# Recognition of a fungal profilin by a nanobody

The target is profilin, a small actin-binding protein, here from a fungus of the class Sordariomycetes.

Target sequence: MSLVASGNVDKGAIISAAGDSAWATTSGFTISAPEMKNIADIVNGTQAAIDKAHAEGIHVAGERFVVARIDEGNIYGRQGRSGVVISKSKQAILVGHHNETQQPGNTTKTVEGLKDYLVGQGY

The binder is a nanobody of 119 residues, with this starting sequence: QVQLQESGGGLVQAGGSLRLSCAASGSISSFNIMGWYRQAPGKLRELVAAINGDGSTDYADSVKGRFTISRDNAKNTVYLQMNSLKAEDTAVYYCNALDFADLDLHPYWGQGTQVTVSS

Predicted starting complex, target first:
């Protein structure tokens, strides 16, 4: 199971569910500590973080994305024709970015597919 | 090609203790999540304990306070200390590890070790 080798994610990261460490990232896609904390707060259901994300967007690896949708454990963000899909399991938060040549629906299936595997394992 | 090998299972009286070991044939420092699972006859395999690369742990409610997961990166070994054992802890115990290198998920499983708790 691969995020980038799928062809549906050009940049990505896997971070701890608490938002306190990056386990893997693509080169040049560094998610800062404040960004990881904010992402974790949103996907873990902190209402103030969710409200702020809807009002102001989110930052991922130094880039701002307008929030298209937040639902239970997921964030879908847009920056022009590119975007980001974020999905959590109990142990991990998966971040997949797509460029303008990639289809957002396929990026979603890829990121959520890896999340579903972790959930099925109890992670 | 990392391989995981469990040991330390056996027969033990209720109230007793066992320590399971999961030895890796290579470095475990890159494993982001490691876990112990168990499967009793006629039941689904369930996660018992998990430990991530920064040392954070999680436990099934049925074992909290009795079981402790730990890892020793220098020995490439993960442990499950099982105290105050009960008959319902009888199962085959499996070690699992996940590596997310290059954003590609690589799961590894041991073959299992039997734990039998007699009353």
């Amino acid at each position: 199971m691969s995020l980038v080798a799928s062809g549906n994610v050009d940049k990505g990261a896997i971070i701890s569910a608490a938002g306190d460490s990056a386990w893997a990232t693509t080169s040049g896609f560094t998610i800062s500590a404040p960004e990881m904390k904010n992402i974790a707060d949103i996907v873990n259901g902190t209402q103030a973080a969710i409200d702020k994300a809807h009002a102001e967007g989110i930052h991922v690896a130094g880039e701002r994305f307008v929030v298209a949708r937040i639902d239970e454990g997921n964030i879908y963000g847009r920056q022009g024709r590119s975007g980001v899909v974020i999905s959590k399991s109990k142990q991990a938060i998966l971040v997949g970015h797509h460029n303008e040549t990639q289809q957002p629906g396929n990026t979603t299936k890829t990121v959520e597919g890896l999340k579903d595997y972790l959930v099925g394992q109890g992670y | 090609q990392v391989q995981l090998q469990e040991s330390g299972g056996g027969l033990v009286q209720a109230g007793g203790s066992l320590r399971l070991s999961c030895a890796a044939s290579g470095s475990i420092s890159s494993f982001n999540i490691m876990g112990w699972y168990r499967q009793a006859p006629g039941k689904l395999r369930e996660l018992v304990a998990a430990i991530n690369g920064d040392g954070s742990t999680d436990y099934a409610d049925s074992v909290k306070g009795r079981f402790t997961i730990s890892r020793d990166n220098a020995k490439n070994t993960v442990y499950l200390q099982m105290n105050s054992l009960k008959a319902e802890d009888t199962a085959v115990y499996y070690c699992n590890a996940l590596d997310f290198a290059d954003l590609d998920l690589h799961p590894y499983w041991g073959q299992g070790t039997q734990v039998t708790v007699s009353s």

Numbering is sequential along each chain, without an antibody scheme. The site spans both ends of profilin, including its N-terminal M1 to L3, strand residues I14 and W23, helix residues L114, Y117 and L118, and the terminal Y123. A loop adds K90 and Q91.

All structures and outcomes described here are computed predictions, not measurements. Each design is made from, and compared with, the best one so far, called the reference.

## F100→L

Binder F100, in CDR3, rests against target I14, W23 and L118. The predicted change in binding for F100→L is a large decrease. No reliable complex emerges, but leucine plausibly covers too little of this hydrophobic patch.

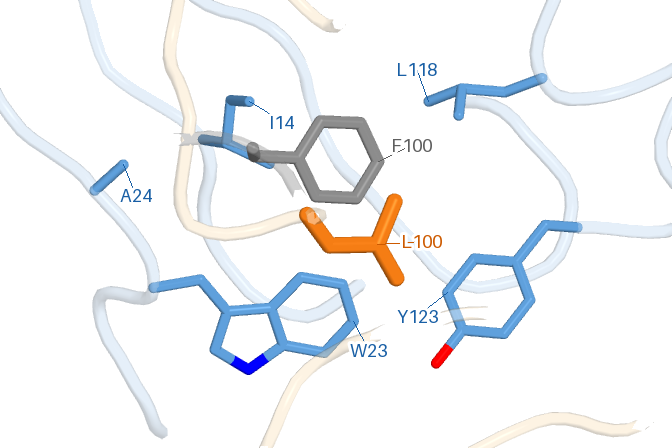
F100→L beside target I14, W23 and L118, with the old side chain gray, the new one orange and target residues blue. The close-ups each come from a single predicted structure, whose polar contacts are dashed; the text counts only contacts that most of the models share.

## N32→F, I33→T and D104→T

In the binder, N32 touches target W23, I33 touches W23, Q91 and Y123, and D104 lies against S2. If these edits go ahead, the reference is expected to remain by far the better binder. The design has no dependable pose, and this result alone cannot separate the edits.

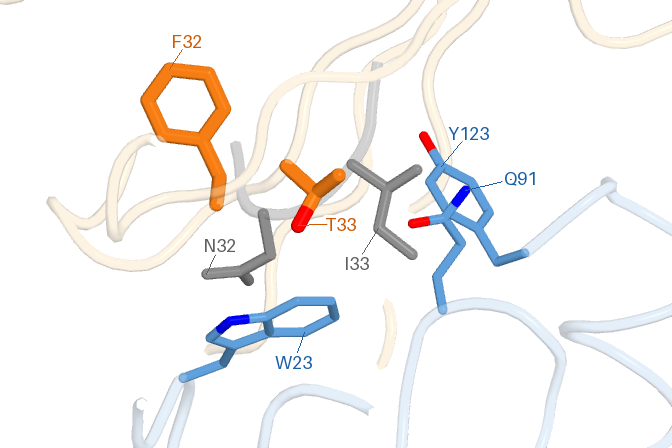
I33→T and N32→F near target W23, Q91 and Y123.

## D104→T

Binder D104 contacts target S2 without a hydrogen bond. Applied alone, D104→T is predicted to be highly beneficial for binding, and this design becomes the reference.

Threonine keeps the contact and adds a hydrogen bond to S2. Elsewhere, binder N52 bonds to the backbone of target Q91, while binder F100 and L105 gain packing with target L114 and M1, respectively. A small, neutral hydroxyl side chain may seat the loop better. The preceding design's loss therefore probably comes from its CDR1 edits.

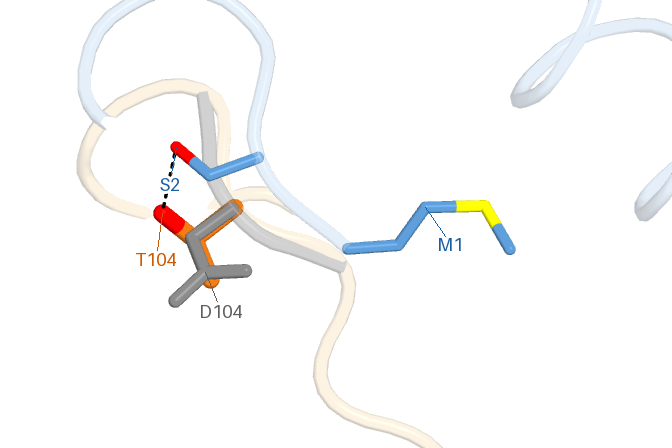
D104→T beside target M1 and S2.

## G35→A, N52→D and L105→M

The backbone of binder G35 hydrogen-bonds to target Y123, and binder N52 touches W23 and bonds to Q91. Binder L105 pairs with the backbone of target M1 and contacts M1, L114 and Y117. This variant is a far weaker predicted binder than the reference. Its placement is uncertain, so crowding, added charge and altered packing all remain possible causes.

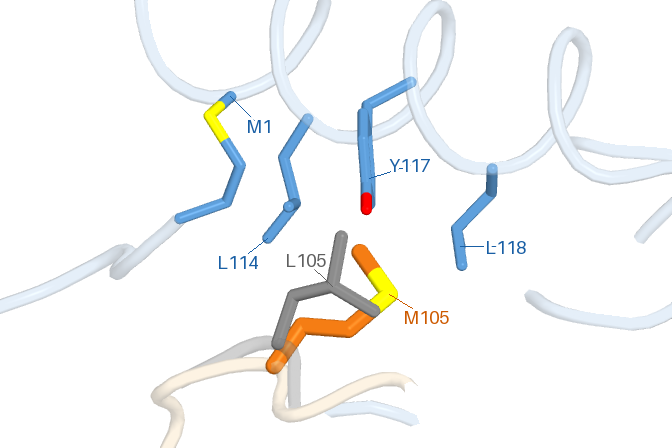
L105→M among target M1, L114, Y117 and L118.

## N52→G, S56→E and F100→R

Binder N52 engages target W23 and Q91, while binder S56 only grazes Q91. Binder F100 covers target I14, W23, L114 and L118. The modelling points to a large loss in affinity, with no trustworthy pose. A charge in the hydrophobic patch is a plausible cause, although the other edits may contribute.

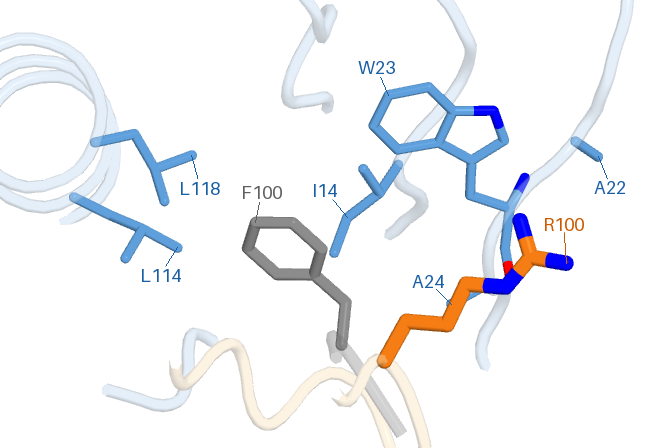
F100→R near target I14, W23, L114 and L118.

## F100→V

Valine replaces the binder ring that spans target I14, W23, L114 and L118. Placed in the reference, it appears strongly unfavorable to predicted binding.

V100 reaches only W23. Binder L105 picks up target L118, but hydrogen bonds from binder Y37 to target Y123 and from binder N52 to the Q91 backbone disappear. Like leucine, valine seems too small to stand in for the ring.

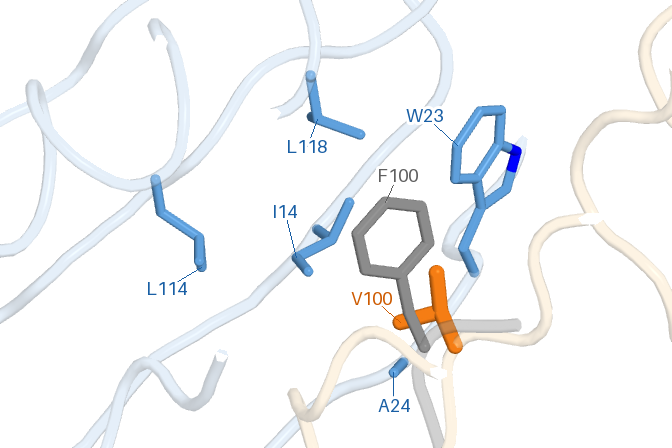
F100→V near target I14, W23, L114 and L118.

## S56→H, D58→W and F100→Y

Binder S56 brushes target Q91, binder D58 forms a salt bridge with target K90, and F100 occupies the hydrophobic patch. The computed effect of these edits is a large decrease in binding.

The nanobody shifts. Its H56 meets target S21, and its W58 meets W23, giving up the salt bridge. Y100 bonds to the W23 backbone and touches W23 and A24, but leaves I14 and both leucines. Binder I33 also loses Q91 and Y123. The new contacts apparently do not repay the old, though no single edit can be blamed.

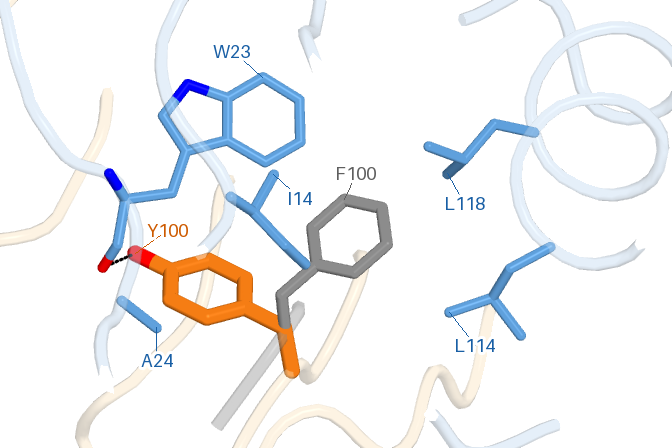
F100→Y with target I14, W23, A24, L114 and L118.

## L103→Y

Binder L103 pairs with the backbone of target L3 and nestles among L3, G12, A13, I14, A24, T25 and T26. If tyrosine takes its place, the reference is predicted to bind far better. No convincing complex is found, perhaps because the pocket cannot accommodate a long, rigid ring with a polar tip.

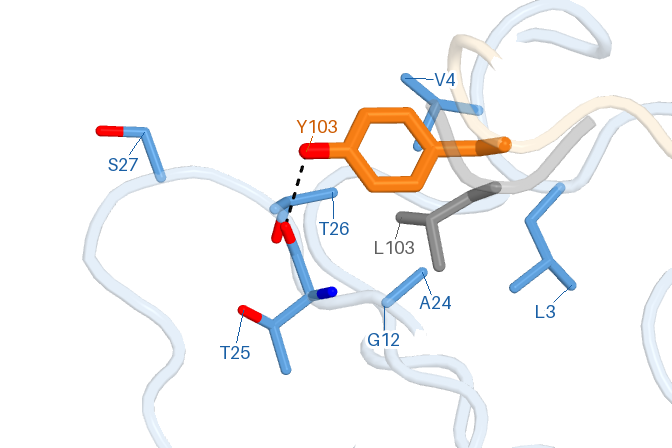
L103→Y near target L3, G12, A24 and T26.

## L103→D

Aspartate now replaces the same pocket-filling binder leucine. The edit is predicted to be severely detrimental to binding.

D103 keeps the backbone pairing and adds hydrogen bonds to target S2 and the backbones of L3 and V4, but loses G12, A13, I14, A24 and T25. Extra polar bonds seem a poor exchange for a filled pocket.

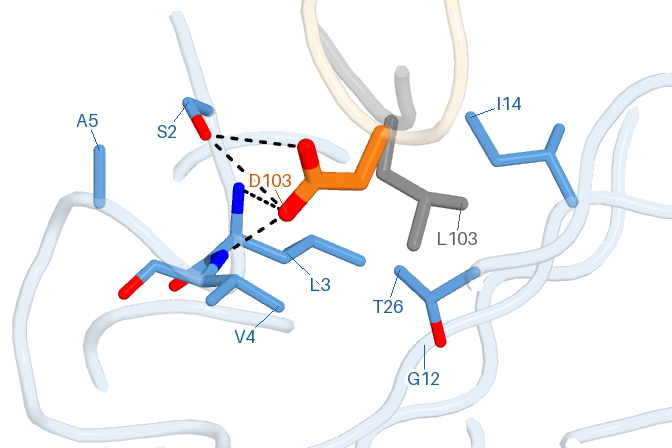
L103→D with target S2, L3, V4, I14 and T26.

## I33→W, M34→V and D102→S

Binder I33 sits against target W23, Q91 and Y123, while binder M34 and D102 skim Y123 and S2, respectively. The variant is modelled as a much weaker binder than the reference and cannot be placed reliably. Tryptophan may crowd the target's rings, but its effect is not isolated.

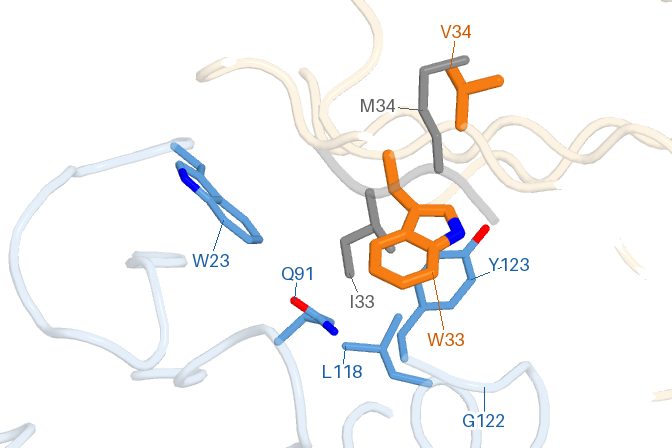
I33→W and M34→V near target W23, Q91 and Y123.

## G53→I, D99→N and P107→N

Binder G53 and P107 scarcely reach target W23 and Y117, respectively, and binder D99 has no stable target contact. The prediction is a gain in affinity, and all three edits enter the reference.

I53 now leans on W23, and N107 hydrogen-bonds to target Y117 and Q121, while N99 still has no steady partner. Either new interaction could explain the gain. It comes despite the loss of binder N52's bond to the Q91 backbone and binder L105's packing against M1.

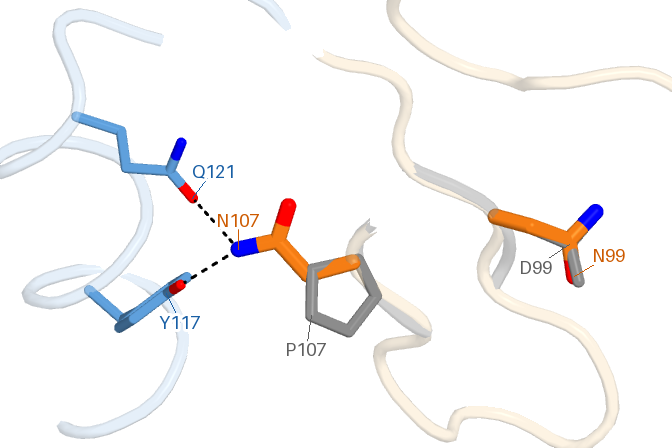
P107→N and D99→N with target Y117 and Q121.

## N96→D

Binder N96 hydrogen-bonds to target Q121 and Y123. In the reference, N96→D seems inconsequential for predicted binding, and it is not carried forward. Aspartate keeps both partners and adds packing against Y123, suggesting that either small polar group can serve.

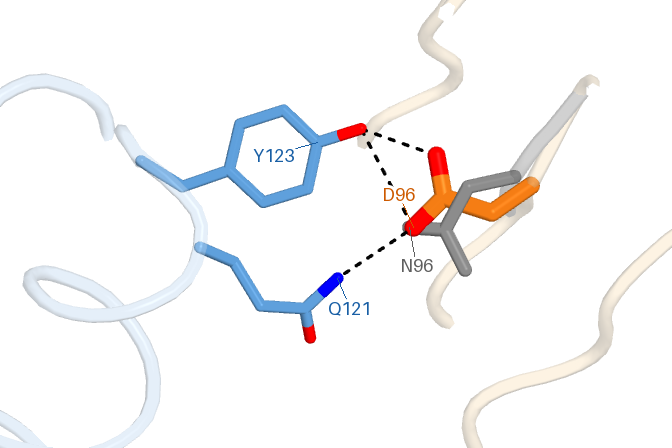
N96→D beside target Q121 and Y123.

## A50→P, N96→I and L103→F

Binder A50 touches target Y123, binder N96 bonds to Q121 and Y123, and binder L103 fills the pocket beside target L3. Predicted binding falls sharply, and the pose is unresolved. Proline could distort a strand, isoleucine cannot make side-chain hydrogen bonds, and phenylalanine may overfill the pocket. Their shares are unknown.

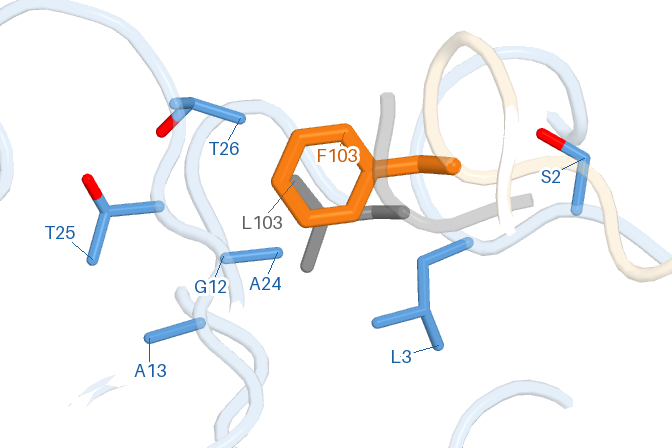
L103→F near target L3, G12, A13, A24 and T26.

## I33→L, I53→S and N107→S

Binder I33 contacts target W23, Q91 and Y123, binder I53 rests on W23, and binder N107 bonds to Y117 and Q121. With these edits made, the reference is expected to remain the better binder.

L33 keeps the same partners, S53 trades packing for a hydrogen bond to W23, and S107 has no lasting contact. The latter two changes are the likelier causes, though neither is tested alone.

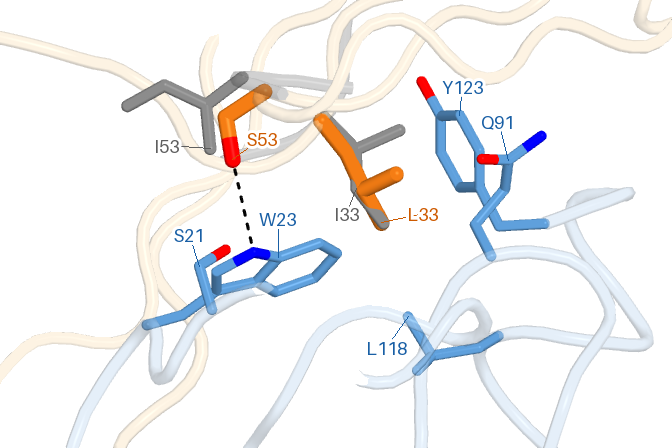
I33→L and I53→S near target W23, Q91 and Y123.

## I33→D

Binder I33 offers a nonpolar surface to target W23, Q91 and Y123. Aspartate here is predicted to be very harmful to binding. No credible pose results, and the likely reason is the cost of burying a carboxylate against aromatic rings.

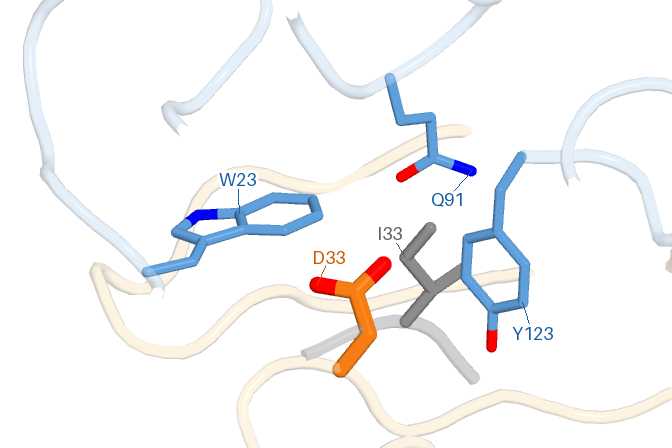
I33→D beside target W23, Q91 and Y123.

## D58→Y

Binder D58 pairs its charge with target K90. The tyrosine variant is a weaker predicted binder than the reference. Y58 makes only glancing contact with K90 and Q91, and binder G35 loses its backbone bond to target Y123. The ring apparently offers little to replace the salt bridge.

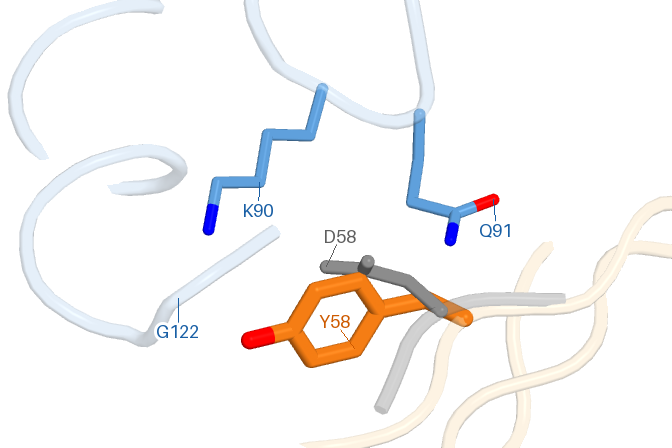
D58→Y near target K90, Q91 and G122.

## S56→R

Binder S56 makes only marginal contact with target Q91. The modelling indicates a gain in affinity, and this design becomes the reference.

Arginine reaches target A18 and forms a salt bridge with D20, while binder D58 gains packing against K90. The positive charge may also ease repulsion between target D20 and nearby binder D54.

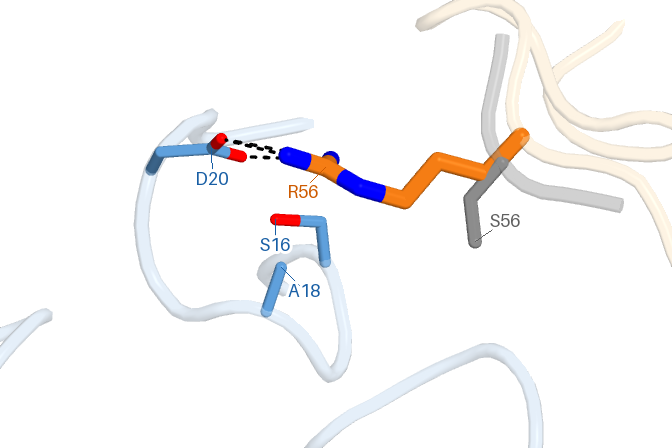
S56→R with target S16, A18 and D20.

## The resulting design

The best design carries G53→I, S56→R, D99→N, D104→T and P107→N. It is predicted to bind far better than the starting nanobody, and its interface is modelled with confidence.

Final sequence: QVQLQESGGGLVQAGGSLRLSCAASGSISSFNIMGWYRQAPGKLRELVAAINIDGRTDYADSVKGRFTISRDNAKNTVYLQMNSLKAEDTAVYYCNALNFADLTLHNYWGQGTQVTVSS

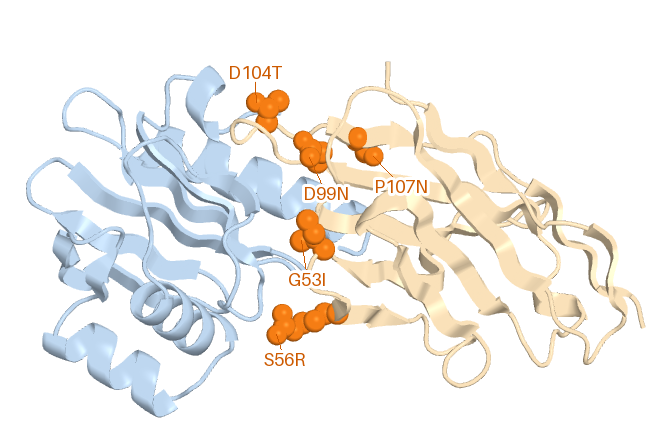
The whole final complex, with the target pale blue, the binder pale orange and side chains that differ from the start as orange spheres.

## What this profilin asks of a binder

The predictions favor closely fitted hydrophobic side chains at the center. Binder F100 covers the patch around target I14 and W23, binder L103 fills the pocket beside L3, and binder I33 spans W23 and Y123. The backbones of binder L103 and L105 pair with profilin's N-terminus, while binder G35, Y37, L47, A50 and L98 surround its terminal tyrosine.

Around this core, they favor matched polar partners: threonine at binder position 104 for target S2, arginine at 56 for D20, aspartate at 58 for K90, and asparagine or aspartate at 96 for Q121 and Y123. Isoleucine at 53 and asparagine at 107 also look useful, though the evidence comes only from combined edits.

The predictions argue against shrinking binder F100, putting a ring or a negative charge at 103, making 33 acidic, or giving up the salt bridge at 58. They favor adding contacts at the rim while leaving the hydrophobic core intact.